# Antibody replacements against a putative Se/S carrier domain

The surface covered by this antibody Fv centred on a helix of the target, a putative Se/S carrier protein-like domain-containing protein from Eubacteriales. The helix presented a threonine, histidines and aliphatic side chains. Around it lay loops, hydrophobic strand residues and a charged patch.

Target sequence: MKKYVLSFNSTHHAILAEGVFKSEAIEYKMIPTPRHVSLSCGLSIVFSKDDLDKVNKLIEEKKIEGEVFDY

Starting heavy (VH) and light (VL) chains: VH: QVQLVQSGAEVKKPGSSVKVSCKASGGTSTFSATHWVRQAPGQGLEWMGEIVPSYDYADYNQRFKGRVTITADESTSTAYMELSSLRSEDTAVYYCARLLFIDGKLPIDIWGQGTLVTVSS VL: DIVMTQTPLSLSVTPGQPASISCRSSQSLVTRDGNSNLHWYLQKPGQSPQLLIYEASNRASGVPDRFSGSGSGTDFTLKISRVEAEDVGVYYCMQFYQKPYTFGQGTKLEIK

Computed backbone of the complex, before any changes:
Amino acid sequence: MKKYVLSFNSTHHAILAEGVFKSEAIEYKMIPTPRHVSLSCGLSIVFSKDDLDKVNKLIEEKKIEGEVFDY
Amino acid sequence: QVQLVQSGAEVKKPGSSVKVSCKASGGTSTFSATHWVRQAPGQGLEWMGEIVPSYDYADYNQRFKGRVTITADESTSTAYMELSSLRSEDTAVYYCARLLFIDGKLPIDIWGQGTLVTVSS
Amino acid sequence: DIVMTQTPLSLSVTPGQPASISCRSSQSLVTRDGNSNLHWYLQKPGQSPQLLIYEASNRASGVPDRFSGSGSGTDFTLKISRVEAEDVGVYYCMQFYQKPYTFGQGTKLEIK
């Protein structure tokens, strides 16, 4: 199954984004930030392609501050 | 209301290590980042690093060049900061803090009372 | 590292008069959500720092309305409309935009 990673520049934004994933019931896992991602926070969220549109909408609605990359 | 209580002042010799504790009380919270910030006498504030215990995640300001280690014990709601290879310029007050912690709707900061570490020969 | 530059570094104010403190960052602190990740702290003598203003312009809980913050991007201002004796201390700006988190040098406010 295709997966994506949501990455962050601060731990604050990572923790807030996890809270949003929980409240939206999006299946996810907290992982170490992959090496191909240059953002400064070492915590990232991996999630399924099935949720990509929902995650992108949350970013557009300014409920999450982060950037989506290929996993 | 969460409070952060730190261990007492310490006097250390150069080359030794110090481990400062920071106990959270009045809540169950180990799910937020706990930050460490120091302040040398008459100087400004310097972020040292952070820990998020639920993810076994700690990160450090690179200016400490691997001398700082931050750990936590969730069973006691206590975070620890250990600074090794102490130098006289490490003399400072060391604070633990939860920065921009959300309790209800508004962000707040919670700071410990500070721990003076004096490094002298 | 993002450098935070405060001016002035020292300020002596007659009670009841306004005060203004500037903070400039070496790069933009604005995230895509439009928030500026710039915060103001006051450290009163002998105390731990306390949050005054978060996200450039929002007063923290319990902070009197004589304190206000403004600015965006790289240029930020803290204003006190009428300085009181309890406002004595060192004011710091801080960026929480990206690690390592960094503070300005501090602005010491004194009553003359």

Numbering is sequential along each chain and follows no antibody scheme. Binder residues are labelled heavy or light, and unlabelled residues belong to the target. All structures were computer models, and the effects on binding were predicted from them, not measured. The starting design served as the first baseline.

## Light Phe96Gly

Light Phe96, in CDR-L3, rested against the target's His12. Replacing it with glycine yielded a looser predicted binder, and the baseline stood. The design could not be placed reliably on the target, so its contacts were unknown, but losing the ring beside His12 was a likely cause.

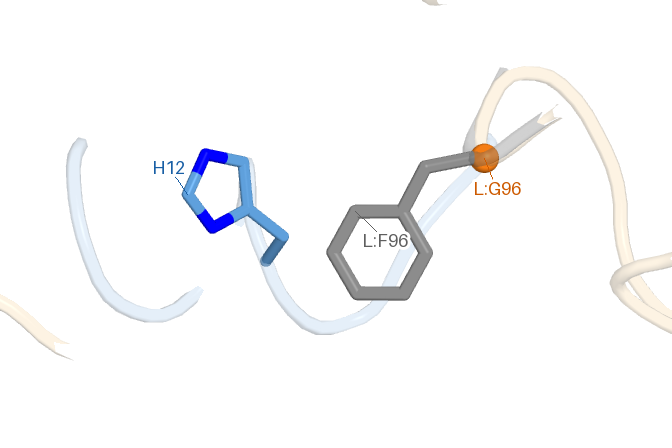
Light Phe96Gly beside His12, with the variant laid onto the earlier pose (old side chain gray, new one orange, target residues blue). Each close-up shows one of several predicted models, with close polar atoms joined by dashes; the discussion ignores those that don't recur across predictions.

## Heavy Tyr57Ala

Heavy Tyr57, in CDR-H2, lay against Gly42 and Leu43 and hydrogen-bonded to the Gly42 backbone. Alanine was predicted to reduce affinity sharply and was not kept. No trustworthy pose emerged, though a methyl group probably could not cover the surface that the ring had.

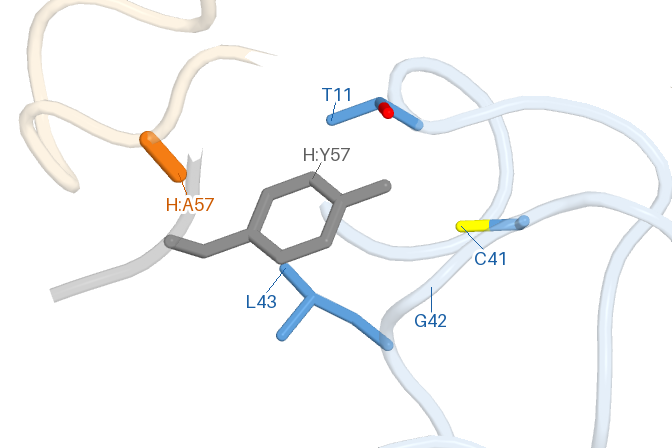
Heavy Tyr57Ala with Thr11, Cys41, Gly42 and Leu43.

## Light Lys99Asn

Light Lys99, in CDR-L3, hydrogen-bonded to Thr11, touched Cys41 and bonded through its backbone to Ser40. With asparagine, predicted binding improved, and this design became the baseline. Light Asn99 hydrogen-bonded to both the side chain and backbone of Thr11, and its own backbone paired with that of Asn9. The short, neutral amide probably suited this polar site better than a long, charged chain.

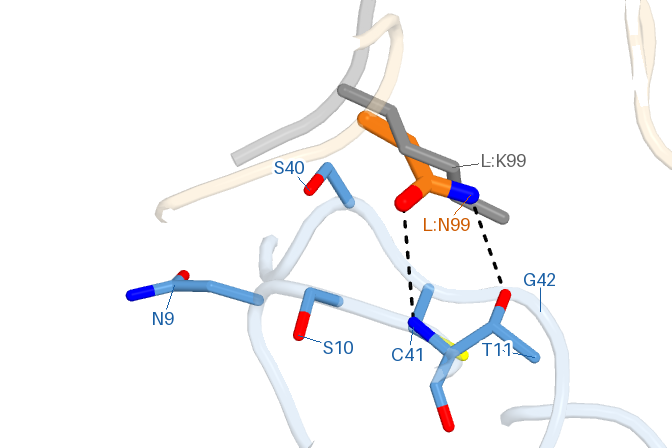
Light Lys99Asn among Asn9, Ser10, Thr11, Ser40, Cys41 and Gly42.

## Heavy Pro107Val

Heavy Pro107, in CDR-H3, had no lasting contact with the target. Valine yielded a tighter predicted binder and was carried forward. It had no lasting contact either, but heavy Val52 now met Ile15 and light Arg32 met Ile59, while light Asn37 lost a hydrogen bond to His13. The effect was presumably indirect, perhaps because removing proline's backbone constraint let the loop settle differently.

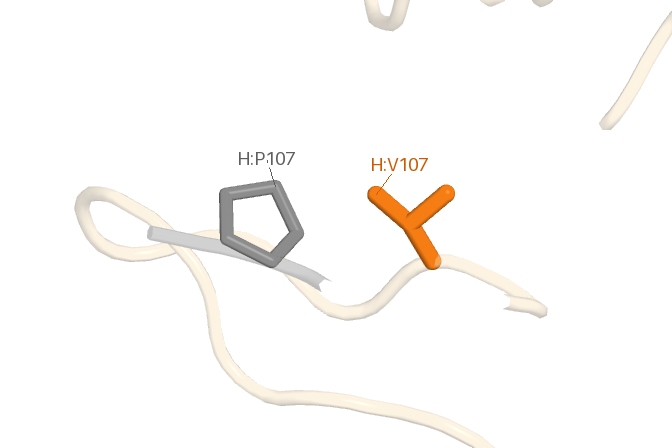
Heavy Pro107Val, with the old binder laid onto the new pose and no target residue near enough to draw.

## Light Phe96Leu

In this baseline, light Phe96 both touched His12 and hydrogen-bonded to it through the binder's backbone. Leucine was an affinity-reducing replacement in the model and was dropped. Those contacts survived, while light Arg32 left Ile59 and formed a salt bridge with Glu65. A flat aromatic ring may have fitted the histidine better than a branched side chain.

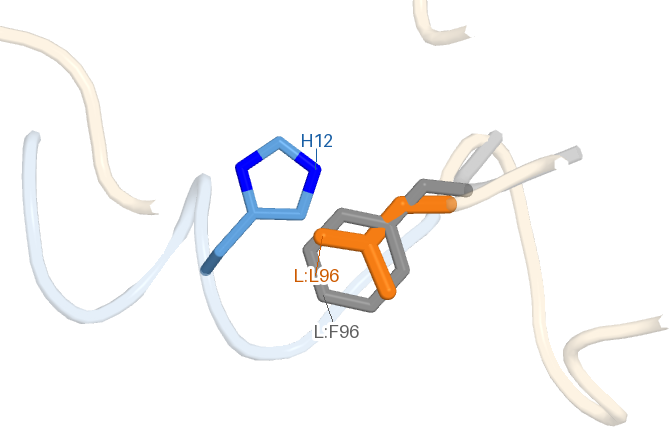
Light Phe96Leu beside His12.

## Light Tyr101His

Light Tyr101, in CDR-L3, leaned on Ser10 and hydrogen-bonded to the Thr11 backbone. With histidine, computed binding improved, giving a new baseline. Light His101 only grazed Ser10, but light Asn99 recovered a bond to the Thr11 backbone that had lapsed. Light Arg32 also settled against Glu65, and light Asp33 no longer held its like charge near that glutamate. The smaller ring may have let these other residues seat better.

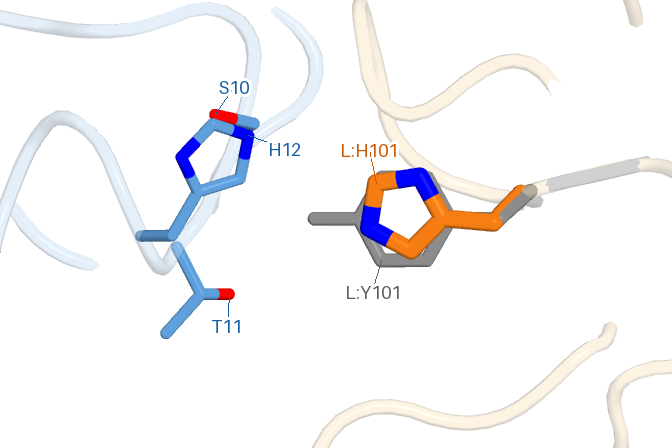
Light Tyr101His with Ser10, Thr11 and His12.

## Heavy Phe101Ile

Heavy Phe101, in CDR-H3, touched Leu16. Isoleucine yielded a binder predicted to be about equivalent to the baseline, so phenylalanine stayed. Heavy Ile101 made no persistent target contact, suggesting that the ring's contact had contributed little.

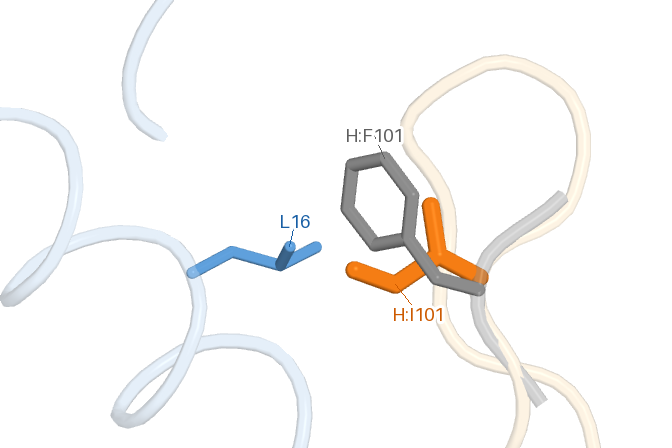
Heavy Phe101Ile near Leu16.

## Heavy Val52Lys

Heavy Val52, in CDR-H2, sat against Ile15. Lysine greatly reduced predicted affinity and was discarded. It still reached Ile15, but light Asn99 lost its hydrogen bonds to Thr11. A long, charged side chain probably fitted this hydrophobic spot poorly and disturbed the polar contacts nearby.

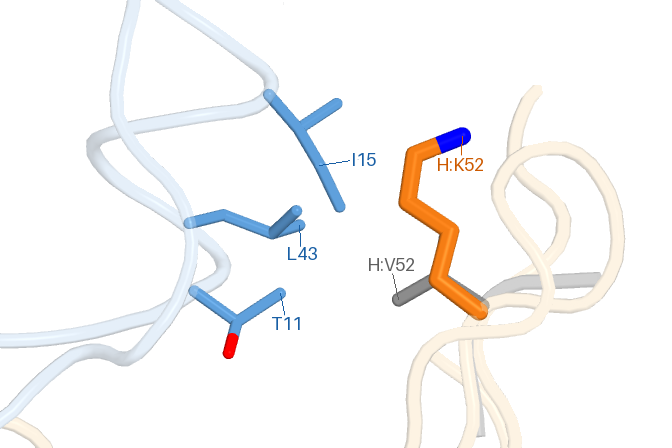
Heavy Val52Lys with Thr11, Ile15 and Leu43.

## Light Arg32Trp

Light Arg32, in CDR-L1, lay along Ile59 and Glu65, its backbone hydrogen-bonded to the latter. With tryptophan, modelled binding deteriorated severely, so arginine remained. Light Trp32 touched Ile59, Glu65 and Gly66, but its backbone bonded to Lys62 instead, and light Asn99 lost its bond to the Thr11 backbone. The bulky ring may have shifted the binder, and it removed a positive charge near an acidic residue.

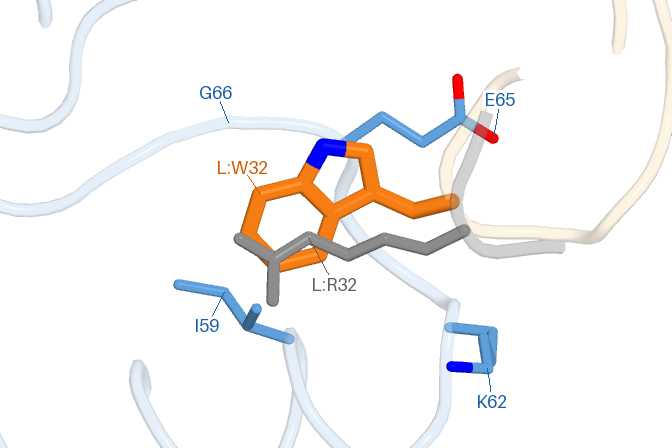
Light Arg32Trp with Ile59, Lys62, Glu65 and Gly66.

## Light Phe96Glu

Light Phe96 still had its packing and backbone hydrogen bond with His12. Glutamate yielded a looser predicted binder, leaving the baseline in place. It kept those contacts and added a backbone bond to Ser10, while light Asn99 let go of the Thr11 backbone. Together with glycine and leucine, this suggested a preference for the aromatic ring.

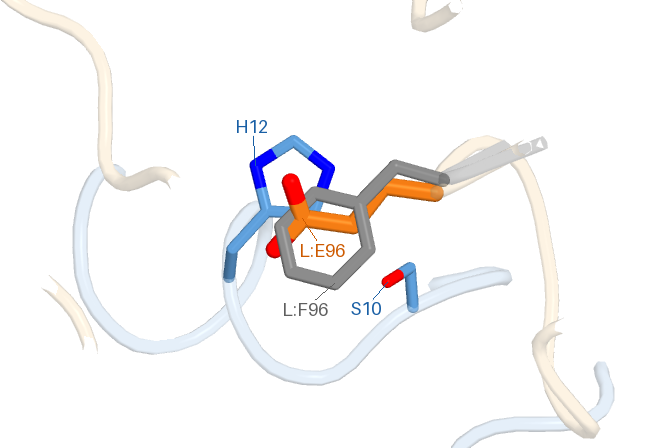
Light Phe96Glu with Ser10 and His12.

## Heavy Tyr57Phe

This replacement removed the hydroxyl of heavy Tyr57, which contacted Gly42 and Leu43. It was roughly affinity-neutral in the prediction, and tyrosine was retained. Phenylalanine lacked the hydrogen bond to Gly42 but covered Thr11, Gly42 and Leu43. Given the large loss with alanine, the ring seemed to matter much more than the hydroxyl.

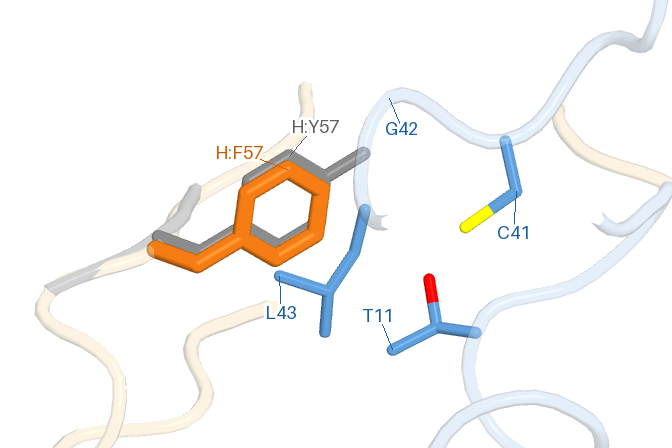
Heavy Tyr57Phe with Thr11, Cys41, Gly42 and Leu43.

## Light Asn99His

Light Asn99 hydrogen-bonded with Asn9, Thr11 and Ser40. With histidine, predicted binding deteriorated, so asparagine stayed. Histidine touched Ser10 and kept the bonds except the one to the Thr11 backbone. Elsewhere, heavy Phe31 reached Ile15, light Arg32 stopped packing against Glu65, and light Asp33 gained a backbone bond to Glu65 while bringing like charges close. The compact amide probably matched Thr11 better.

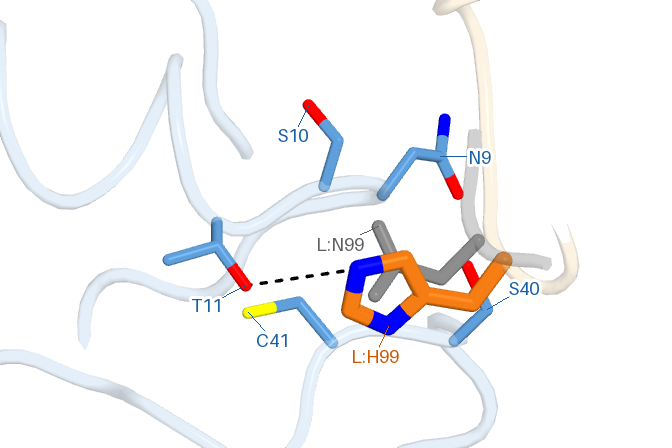
Light Asn99His among Asn9, Ser10, Thr11, Ser40 and Cys41.

## Heavy Leu106Ser and light Gln98Asn

Heavy Leu106, in CDR-H3, spanned His12, Ile15 and Leu16, while light Gln98, in CDR-L3, touched Asn9. Replacing them with serine and asparagine, respectively, yielded a looser predicted binder, and neither was kept. Heavy Ser106 hydrogen-bonded to His12 and still touched it and Leu16, but missed Ile15. Light Asn98 only brushed Asn9 and Ser10. Heavy Leu99 reached His12 and heavy Phe101 reached Ile15. Thinner packing at the replaced positions was a plausible cause, but neither could be blamed alone.

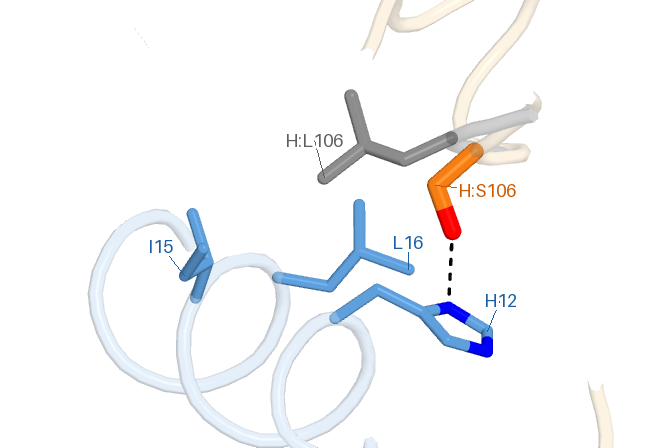
Heavy Leu106Ser with His12, Ile15 and Leu16.

## Light Asp33Asn

Light Asp33, in CDR-L1, only skimmed Lys62 and Glu65. Asparagine was computed to be strongly affinity-reducing and was set aside. It packed and hydrogen-bonded with both residues, and light Thr31 gained a bond to Glu65. However, light Arg32 lost its packing against Ile59 and Glu65, and light Asn99 its bond to the Thr11 backbone. The local gains apparently came at the expense of the wider fit.

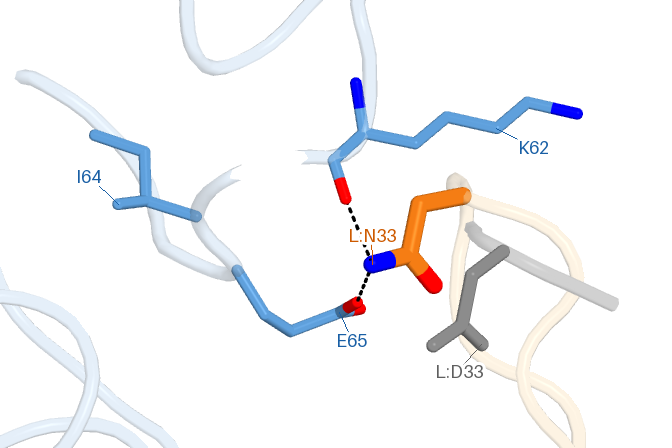
Light Asp33Asn with Lys62, Ile64 and Glu65.

## Heavy Tyr55Phe and light Thr31Leu

Heavy Tyr55, in CDR-H2, hydrogen-bonded to Glu18 and rested on Glu18, Met30 and Leu43. Light Thr31, in CDR-L1, touched Glu65. With phenylalanine and leucine in their respective places, predicted binding improved, and both entered the baseline. Heavy Phe55 gave up the hydrogen bond but extended its packing to Ile15, and light Leu31 reached His13 as well as Glu65. Light Asp33 settled against Lys62, and light Asn37 bonded to His12. Broader nonpolar contact with the helix probably helped, though the contribution of each replacement was not isolated.

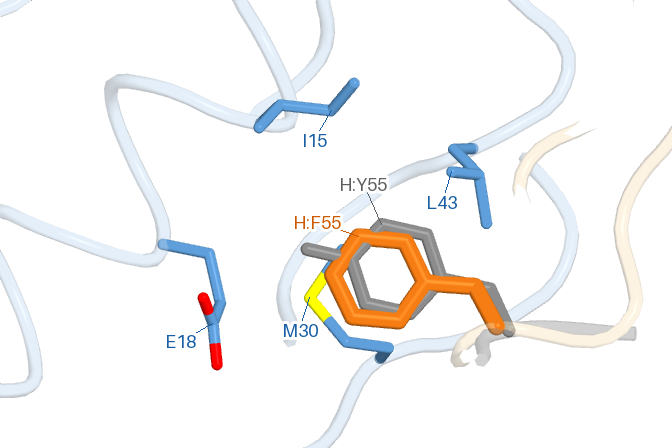
Heavy Tyr55Phe with Ile15, Glu18, Met30 and Leu43.

## The combined replacements

The best design carried heavy Tyr55Phe and Pro107Val with light Thr31Leu, Lys99Asn and Tyr101His. It was predicted to bind far better than the start, with a confidently modelled interface.

Final sequences: VH: QVQLVQSGAEVKKPGSSVKVSCKASGGTSTFSATHWVRQAPGQGLEWMGEIVPSFDYADYNQRFKGRVTITADESTSTAYMELSSLRSEDTAVYYCARLLFIDGKLVIDIWGQGTLVTVSS VL: DIVMTQTPLSLSVTPGQPASISCRSSQSLVLRDGNSNLHWYLQKPGQSPQLLIYEASNRASGVPDRFSGSGSGTDFTLKISRVEAEDVGVYYCMQFYQNPHTFGQGTKLEIK

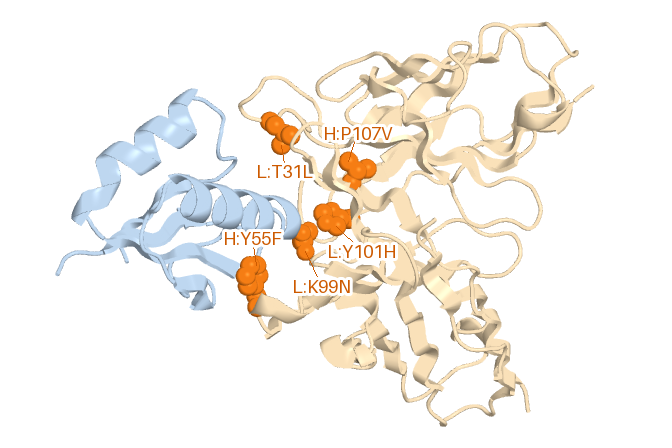
The final complex, with the target pale blue, the binder pale orange and side chains that differ from the start as orange spheres.

On the heavy chain, the predictions favored hydrophobic cover for Ile15, Leu16, Met30 and Leu43. This meant aromatic rings at heavy 55 and 57, a compact valine at heavy 52 and probably leucine at heavy 106, although heavy 55 and 106 were changed only in paired designs. Valine was preferred to proline at heavy 107 despite lacking a lasting contact.

On the light chain, they favored phenylalanine at light 96 against His12, a short amide at light 99 bonded to Thr11, and histidine over tyrosine at light 101. Near Lys62 and Glu65, they supported light Arg32 and Asp33, and possibly light Leu31.

They argued against removing the rings at heavy 57 or light 96, placing lysine at heavy 52, and adding local contacts at the cost of the bond between light Asn99 and the Thr11 backbone.